# Nanobody variants against a DUF1653 domain-containing protein

Target, DUF1653 domain-containing protein: MNPRIVFARSAQKHSYTLADVTHAFVNATRTEVYEQGGDVIYKFTGLHHGDPLVPSIEVIMKRTPDDALVVFHVNAEQGGFWDRPVEEQLDDTNE

Starting nanobody (numbered sequentially, as is the target): EVQLVESGGGLVQAGGSLRLSCVASGITVSRAVLAWYRQPPGNERDWVATIIGSFTFYADSVKGRFTVSRDNAKNTLYLQMNSLEPEDTATYYCWDFQYQIWGQGTLVTVSS

All structures and binding outcomes here were computational predictions, and none was measured.

1. Ser30→Asp/Phe55→Asn changed two nanobody loops. Ser30 in CDR1 had grazed target Arg63, while Phe55 in CDR2 had packed against target Asn2, Arg4, Ile5, Asp67, Ala68 and Leu69. The variant scored below the parent sequence, here the starting design. Asp30 remained marginal, and Asn55 hydrogen-bonded to the target backbone at Arg4 and Asp67 but packed only on Leu69, probably a poor exchange for the ring.

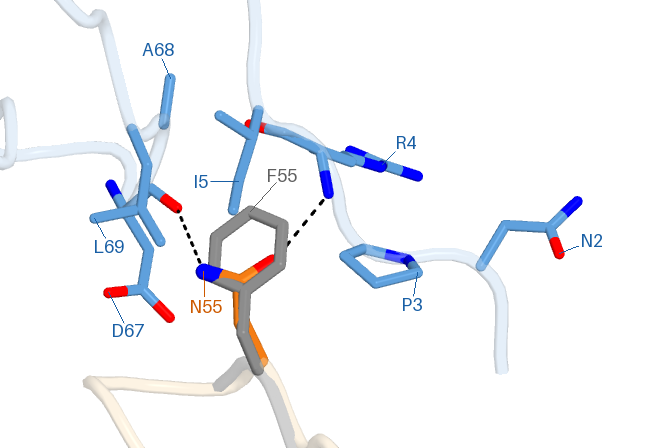
Phe55→Asn near target Arg4, Asp67 and Leu69, with the old side chain gray, the new one orange and target residues blue. These views use one predicted model apiece and draw its polar contacts as dashes; only those that persist from model to model count as bonds in the text.

2. Ser30→Val/Ser54→Asp replaced the serine near target Arg63 and a CDR2 serine that hydrogen-bonded to target Asp67. The pair was predicted to impair binding severely, and no reliable complex emerged. Repulsion between Asp54 and target Asp67 was a plausible cause, although Val30 may have contributed.

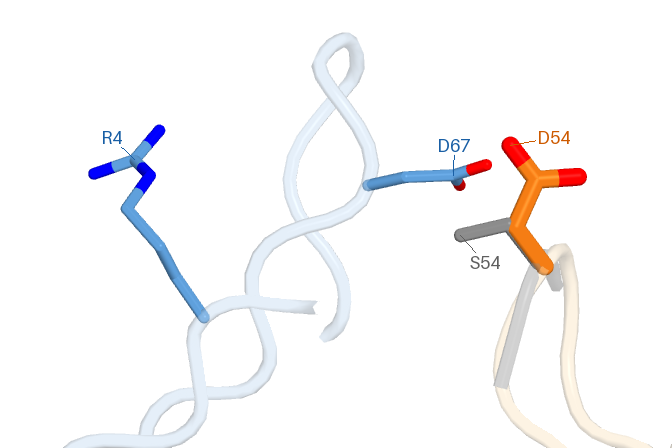
Ser54→Asp beside target Arg4 and Asp67.

3. Phe55→Arg/Phe97→Leu removed the CDR2 ring and a CDR3 ring that lay against target Phe25, Thr31, Val33, Tyr42 and Phe44. This variant fell far below the parent sequence and could not be placed with confidence. Arg55 may have been ill suited to a site bordering target Arg4, but its effect was inseparable from that of Leu97.

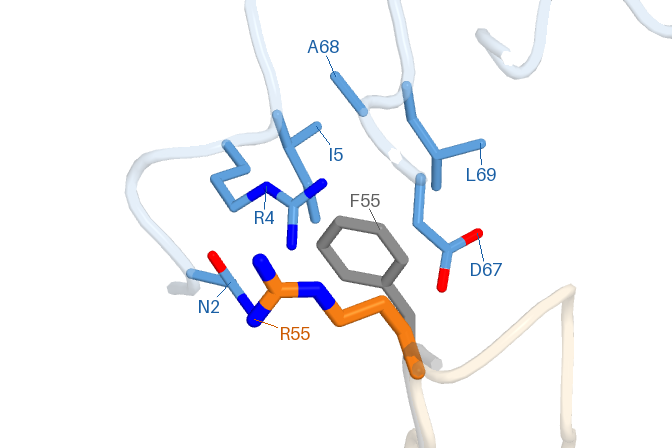
Phe55→Arg, overlaid on the earlier pose, near target Arg4, Asp67 and Leu69.

4. Phe97→Lys/Gln100→Arg altered the CDR3 ring and a glutamine that bonded to the backbone of target Ala28 and touched Thr31. The variant scored level with the parent sequence and was not kept. Lys97 hydrogen-bonded to the target backbone at helical Phe25 and Val26, and Arg100 did so at Thr29. These bonds, with new CDR1 contacts, may have offset the lost aromatic packing.

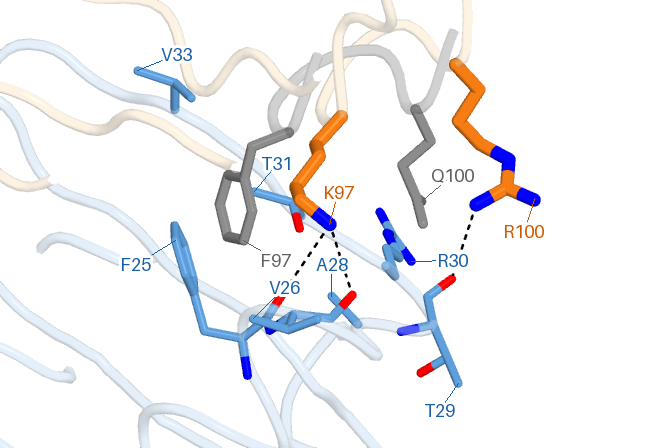
Phe97→Lys/Gln100→Arg near target Phe25, Val26, Thr29 and Thr31.

5. Phe55→Asn alone replaced the ring lying between the target's N-terminal segment and residues 67–69. It was predicted to impair binding. Asn55 touched target Pro3 and Leu69 and bonded to the Asp67 backbone, apparently too little to repay the lost packing in this background. This mutation could thus account for the decline in variant 1.

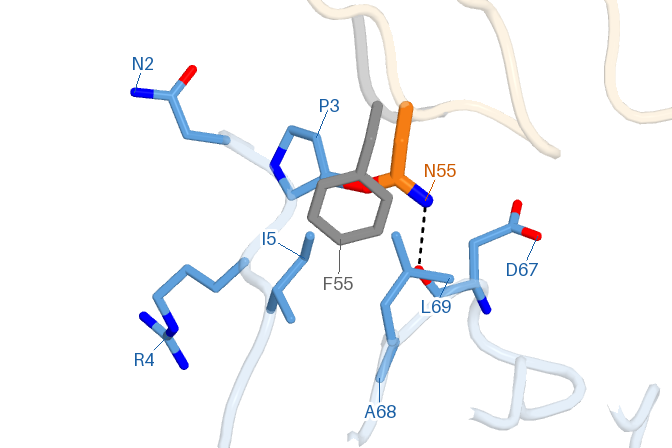
Phe55→Asn among target Pro3, Arg4, Asp67 and Leu69.

6. Ser30→Asp alone placed an acid where serine had skimmed target Arg63. Predicted binding was essentially unchanged, and the parent sequence was retained. Asp30 bonded to Arg63 through its backbone but formed no salt bridge, so its charge seemed to go unused.

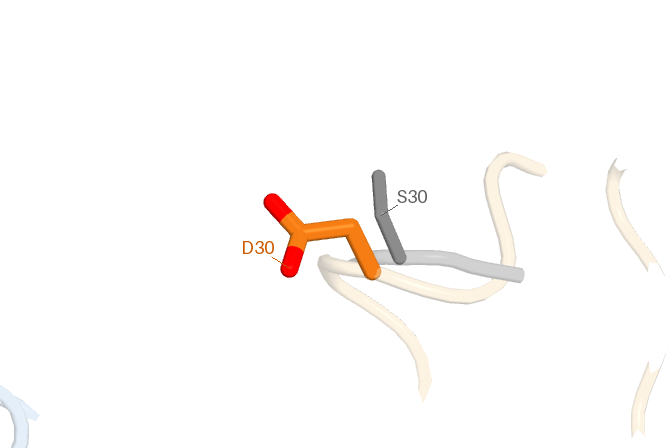
Ser30→Asp, with no target residue close enough to be drawn.

7. Phe55→Asn/Phe97→Arg exchanged the CDR2 ring beside target Leu69 and the CDR3 ring beside target Phe25 and Tyr42. The variant scored above the parent sequence and took its place. Arg97 hydrogen-bonded to target Thr31 and the Phe25 backbone while packing on Phe25, Ala28 and Thr31. Asn55 bonded to the target's Arg4 backbone, and the backbones of nanobody Ser30 and Arg31 engaged target Arg63 and Tyr42, respectively. Comparison with variant 5 attributed the gain to Arg97, probably because it combined a long packing surface with hydrogen-bond donors for the end of the target helix.

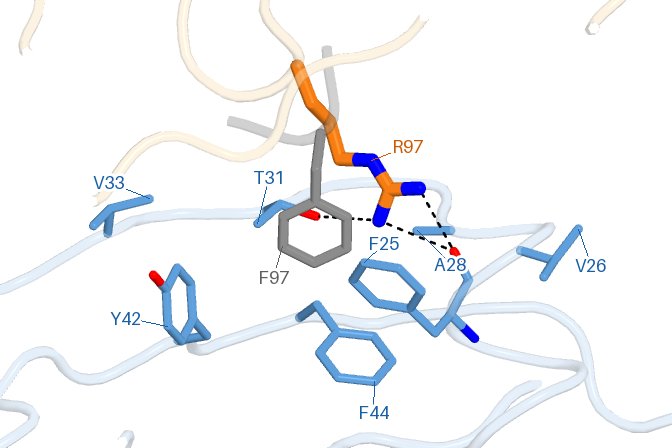
Phe97→Arg near target Phe25, Ala28, Thr31 and Tyr42.

8. Ser30→Ala/Gly53→Tyr changed a serine whose backbone now bonded to target Arg63 and a CDR2 glycine in faint contact with target Tyr42, Arg63 and Asp67. The score dropped far below that of the parent sequence, with no dependable binding pose. Alanine could in principle keep a backbone bond, so crowding by Tyr53 was the likelier, though untested, explanation.

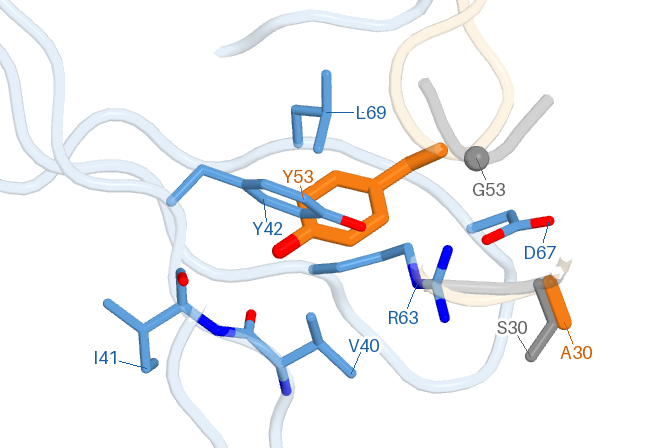
Gly53→Tyr/Ser30→Ala, overlaid on the earlier pose, near target Tyr42, Arg63 and Asp67.

9. Ser54→Asn/Asn55→Arg enlarged adjacent CDR2 residues. Ser54 had rested on target Asp67, and Asn55 had contacted target Pro3, Leu69 and the Arg4 backbone. A large impairment of binding was predicted, and the complex was too uncertain to interpret. Arg55 was shared with variant 3, suggesting that its length or charge fitted poorly near target Arg4.

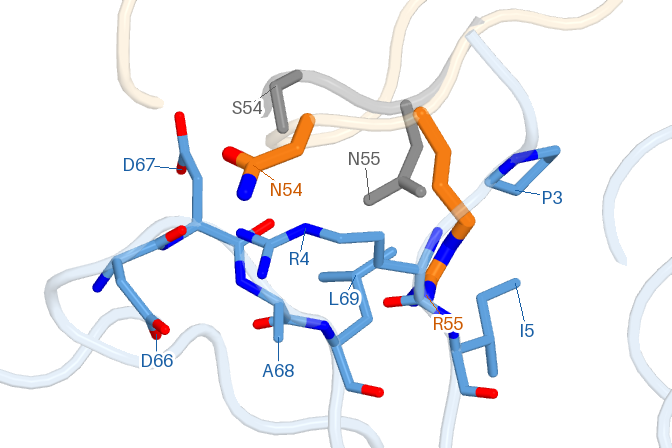
Ser54→Asn/Asn55→Arg, overlaid on the earlier pose, near target Pro3, Arg4, Asp67 and Leu69.

10. Ser30→Asp was introduced into the Asn55/Arg97 background, where the serine's backbone bonded to target Arg63. The mutation was predicted to improve binding and was carried forward. Asp30 kept that bond and added a salt bridge to Arg63. The contrast with variant 6 suggested that the acid helped only once CDR1 sat where it could pair with the arginine.

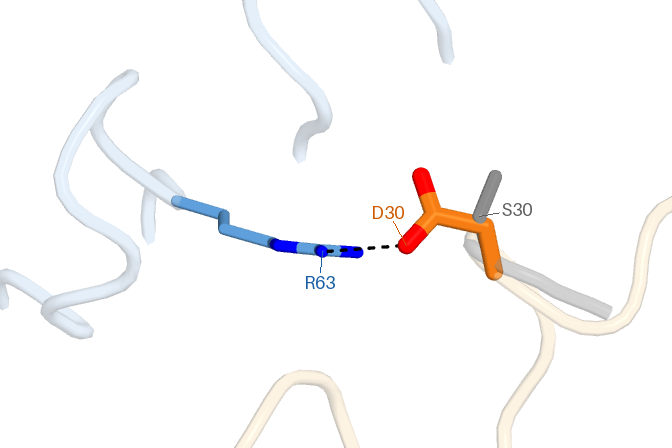
Ser30→Asp beside target Arg63.

11. Ser54→Asn/Thr56→Ile altered a serine that bonded to and packed on target Asp67, and a CDR2 threonine that brushed target Pro3. The variant scored about the same as the parent sequence and was set aside. Asn54 reproduced the serine's contacts, and Ile56 stayed peripheral. This tolerance of Asn54 further implicated Arg55 in variant 9.

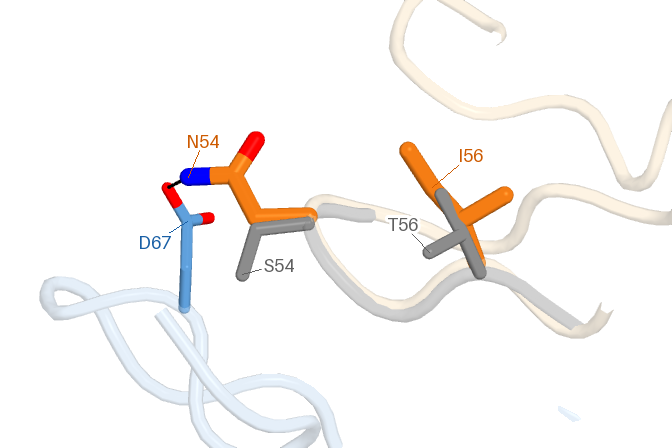
Ser54→Asn/Thr56→Ile, with target Asp67.

12. Asp30→Asn/Ile52→Asp neutralized the partner of target Arg63 and charged a CDR2 position that packed on target Phe25, Tyr42 and Leu69. The result lay far below the parent sequence. Asn30 made no stable contact, while Asp52 paired with Arg63 and bonded to Tyr42 but left Phe25 and Leu69. Nanobody Arg31 abandoned target Glu35, Val40 and Tyr42 for Asp67 and the like-charged Arg63. The relocated salt bridge apparently could not compensate for lost hydrophobic packing and a rearranged CDR1.

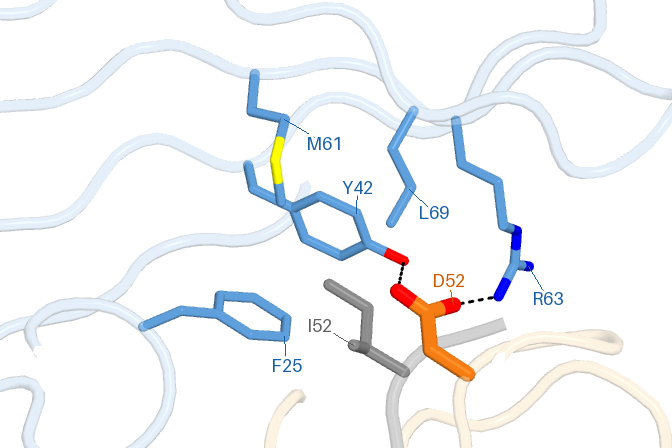
Ile52→Asp among target Phe25, Tyr42, Arg63 and Leu69.

13. Asp30→Ile/Arg97→Tyr replaced the acid paired with target Arg63 and the arginine bonded to target Phe25 and Thr31. Together they were predicted to impair binding greatly. Ile30 kept only the backbone bond. Tyr97 shifted from target Phe25 to Val26 and still packed on Ala28 and Thr31, but no longer bonded to Thr31. Both mutations undid interactions associated with earlier gains, and either may have dominated.

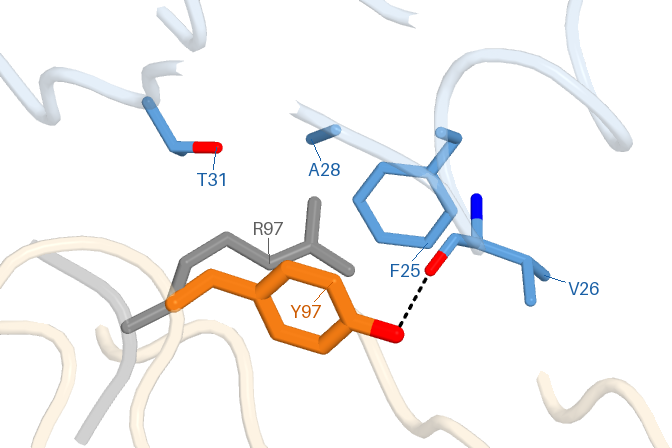
Arg97→Tyr near target Phe25, Val26, Ala28 and Thr31.

14. Arg31→Leu/Ile52→Leu changed a CDR1 arginine that formed a salt bridge with target Glu35 and packed on Glu35 and Val40, along with the isoleucine against target Phe25, Tyr42 and Leu69. The variant scored above the parent sequence and succeeded it. Leu31 gave up the salt bridge but kept the packing and a backbone bond to target Tyr42, and Leu52 retained the isoleucine's partners. Nanobody framework Arg70 gained a salt bridge to target Asp67. That bridge or a closer hydrophobic fit may have helped, but neither mutation was tested alone.

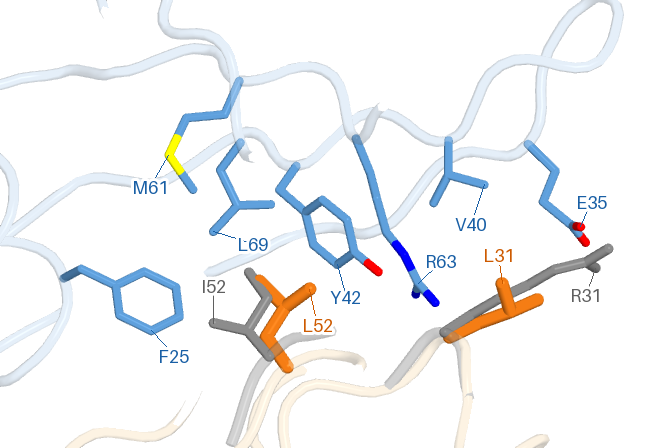
Arg31→Leu/Ile52→Leu near target Phe25, Glu35, Val40, Tyr42 and Leu69.

15. Ser54→Gly removed a side chain that bonded to and packed on target Asp67. Predicted binding hardly changed, and serine was retained. Gly54 preserved the position's backbone bonds to target Asn2 and Asp67, suggesting that the hydroxyl was dispensable.

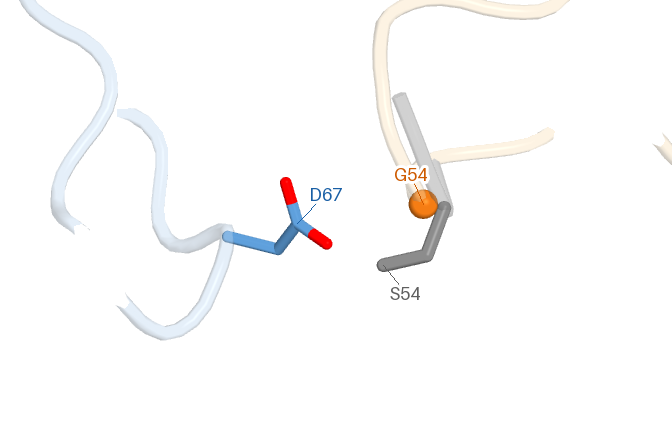
Ser54→Gly beside target Asp67.

16. Asp30→Gly/Asn55→Ser shortened the partner of target Arg63 and the asparagine that touched target Pro3 and Leu69 and bonded to the Arg4 and Asp67 backbones. The variant scored far below the parent sequence. Gly30 lost the salt bridge, and Ser55 scarcely reached Leu69. Nanobody Phe57 also lost target Pro3 and Ile5, and framework Arg70 lost Asp67, consistent with a general loosening of this side of the interface.

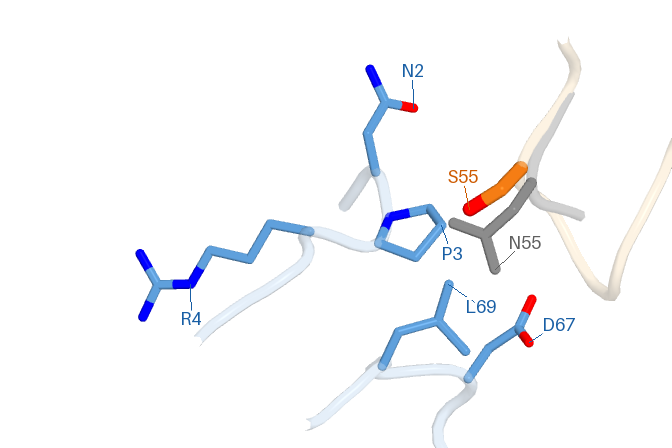
Asn55→Ser near target Pro3, Arg4, Asp67 and Leu69.

17. Phe57→Tyr added a hydroxyl to a CDR2 ring that spanned target Pro3, Ile5, Thr22, Phe25 and Val26. It was predicted to impair binding. Tyr57 kept the helix contacts but lost Pro3 and Ile5, perhaps because the hydroxyl was poorly accommodated on this largely nonpolar surface.

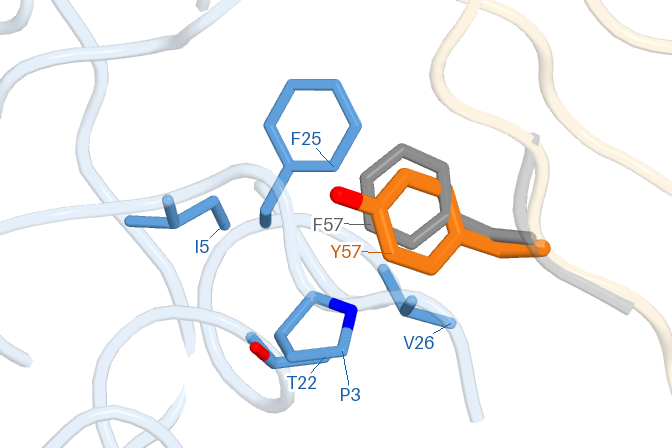
Phe57→Tyr among target Pro3, Ile5, Thr22, Phe25 and Val26.

Variant 14 was the best design overall. It carried Ser30→Asp/Arg31→Leu/Ile52→Leu/Phe55→Asn/Phe97→Arg, scored far above the starting nanobody and had a confidently predicted interface.

Final sequence: EVQLVESGGGLVQAGGSLRLSCVASGITVDLAVLAWYRQPPGNERDWVATILGSNTFYADSVKGRFTVSRDNAKNTLYLQMNSLEPEDTATYYCWDRQYQIWGQGTLVTVSS

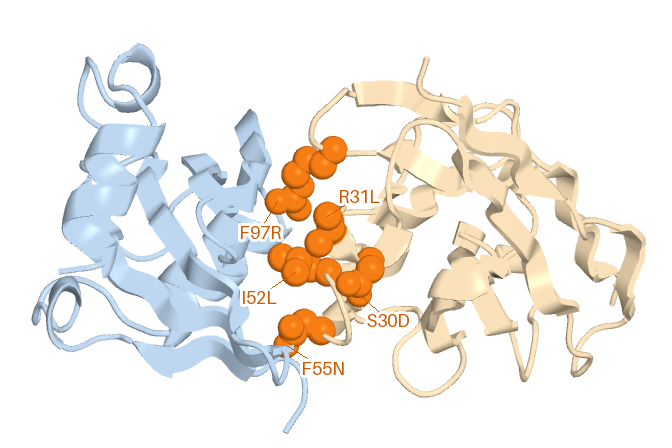
The final complex, with the target pale blue, the nanobody pale orange and side chains that differ from the start as orange spheres.

The predictions favored a nonpolar core over target Phe25, Val26, Tyr42 and Leu69, supplied by nanobody Val33, Trp47, Thr50, Leu52 and Phe57. Around it, they favored Arg97 for packing and hydrogen bonding at target Phe25 and Thr31, and Asp30 where it could pair with target Arg63. Leucine at nanobody position 31 covered target Glu35 and Val40 without needing a salt bridge. Asn55 bonded to the target backbone at Arg4 and Asp67, although it belonged to an improved design only alongside Arg97 and was never shown to surpass phenylalanine. Position 54 accepted serine, asparagine or glycine.

The predictions disfavored tyrosine at nanobody position 57. They also argued against acids at 52 or 54, bulk at 53, arginine or serine at 55, tyrosine at 97 and loss of the acid at 30, although the large declines behind this advice all came from paired mutations.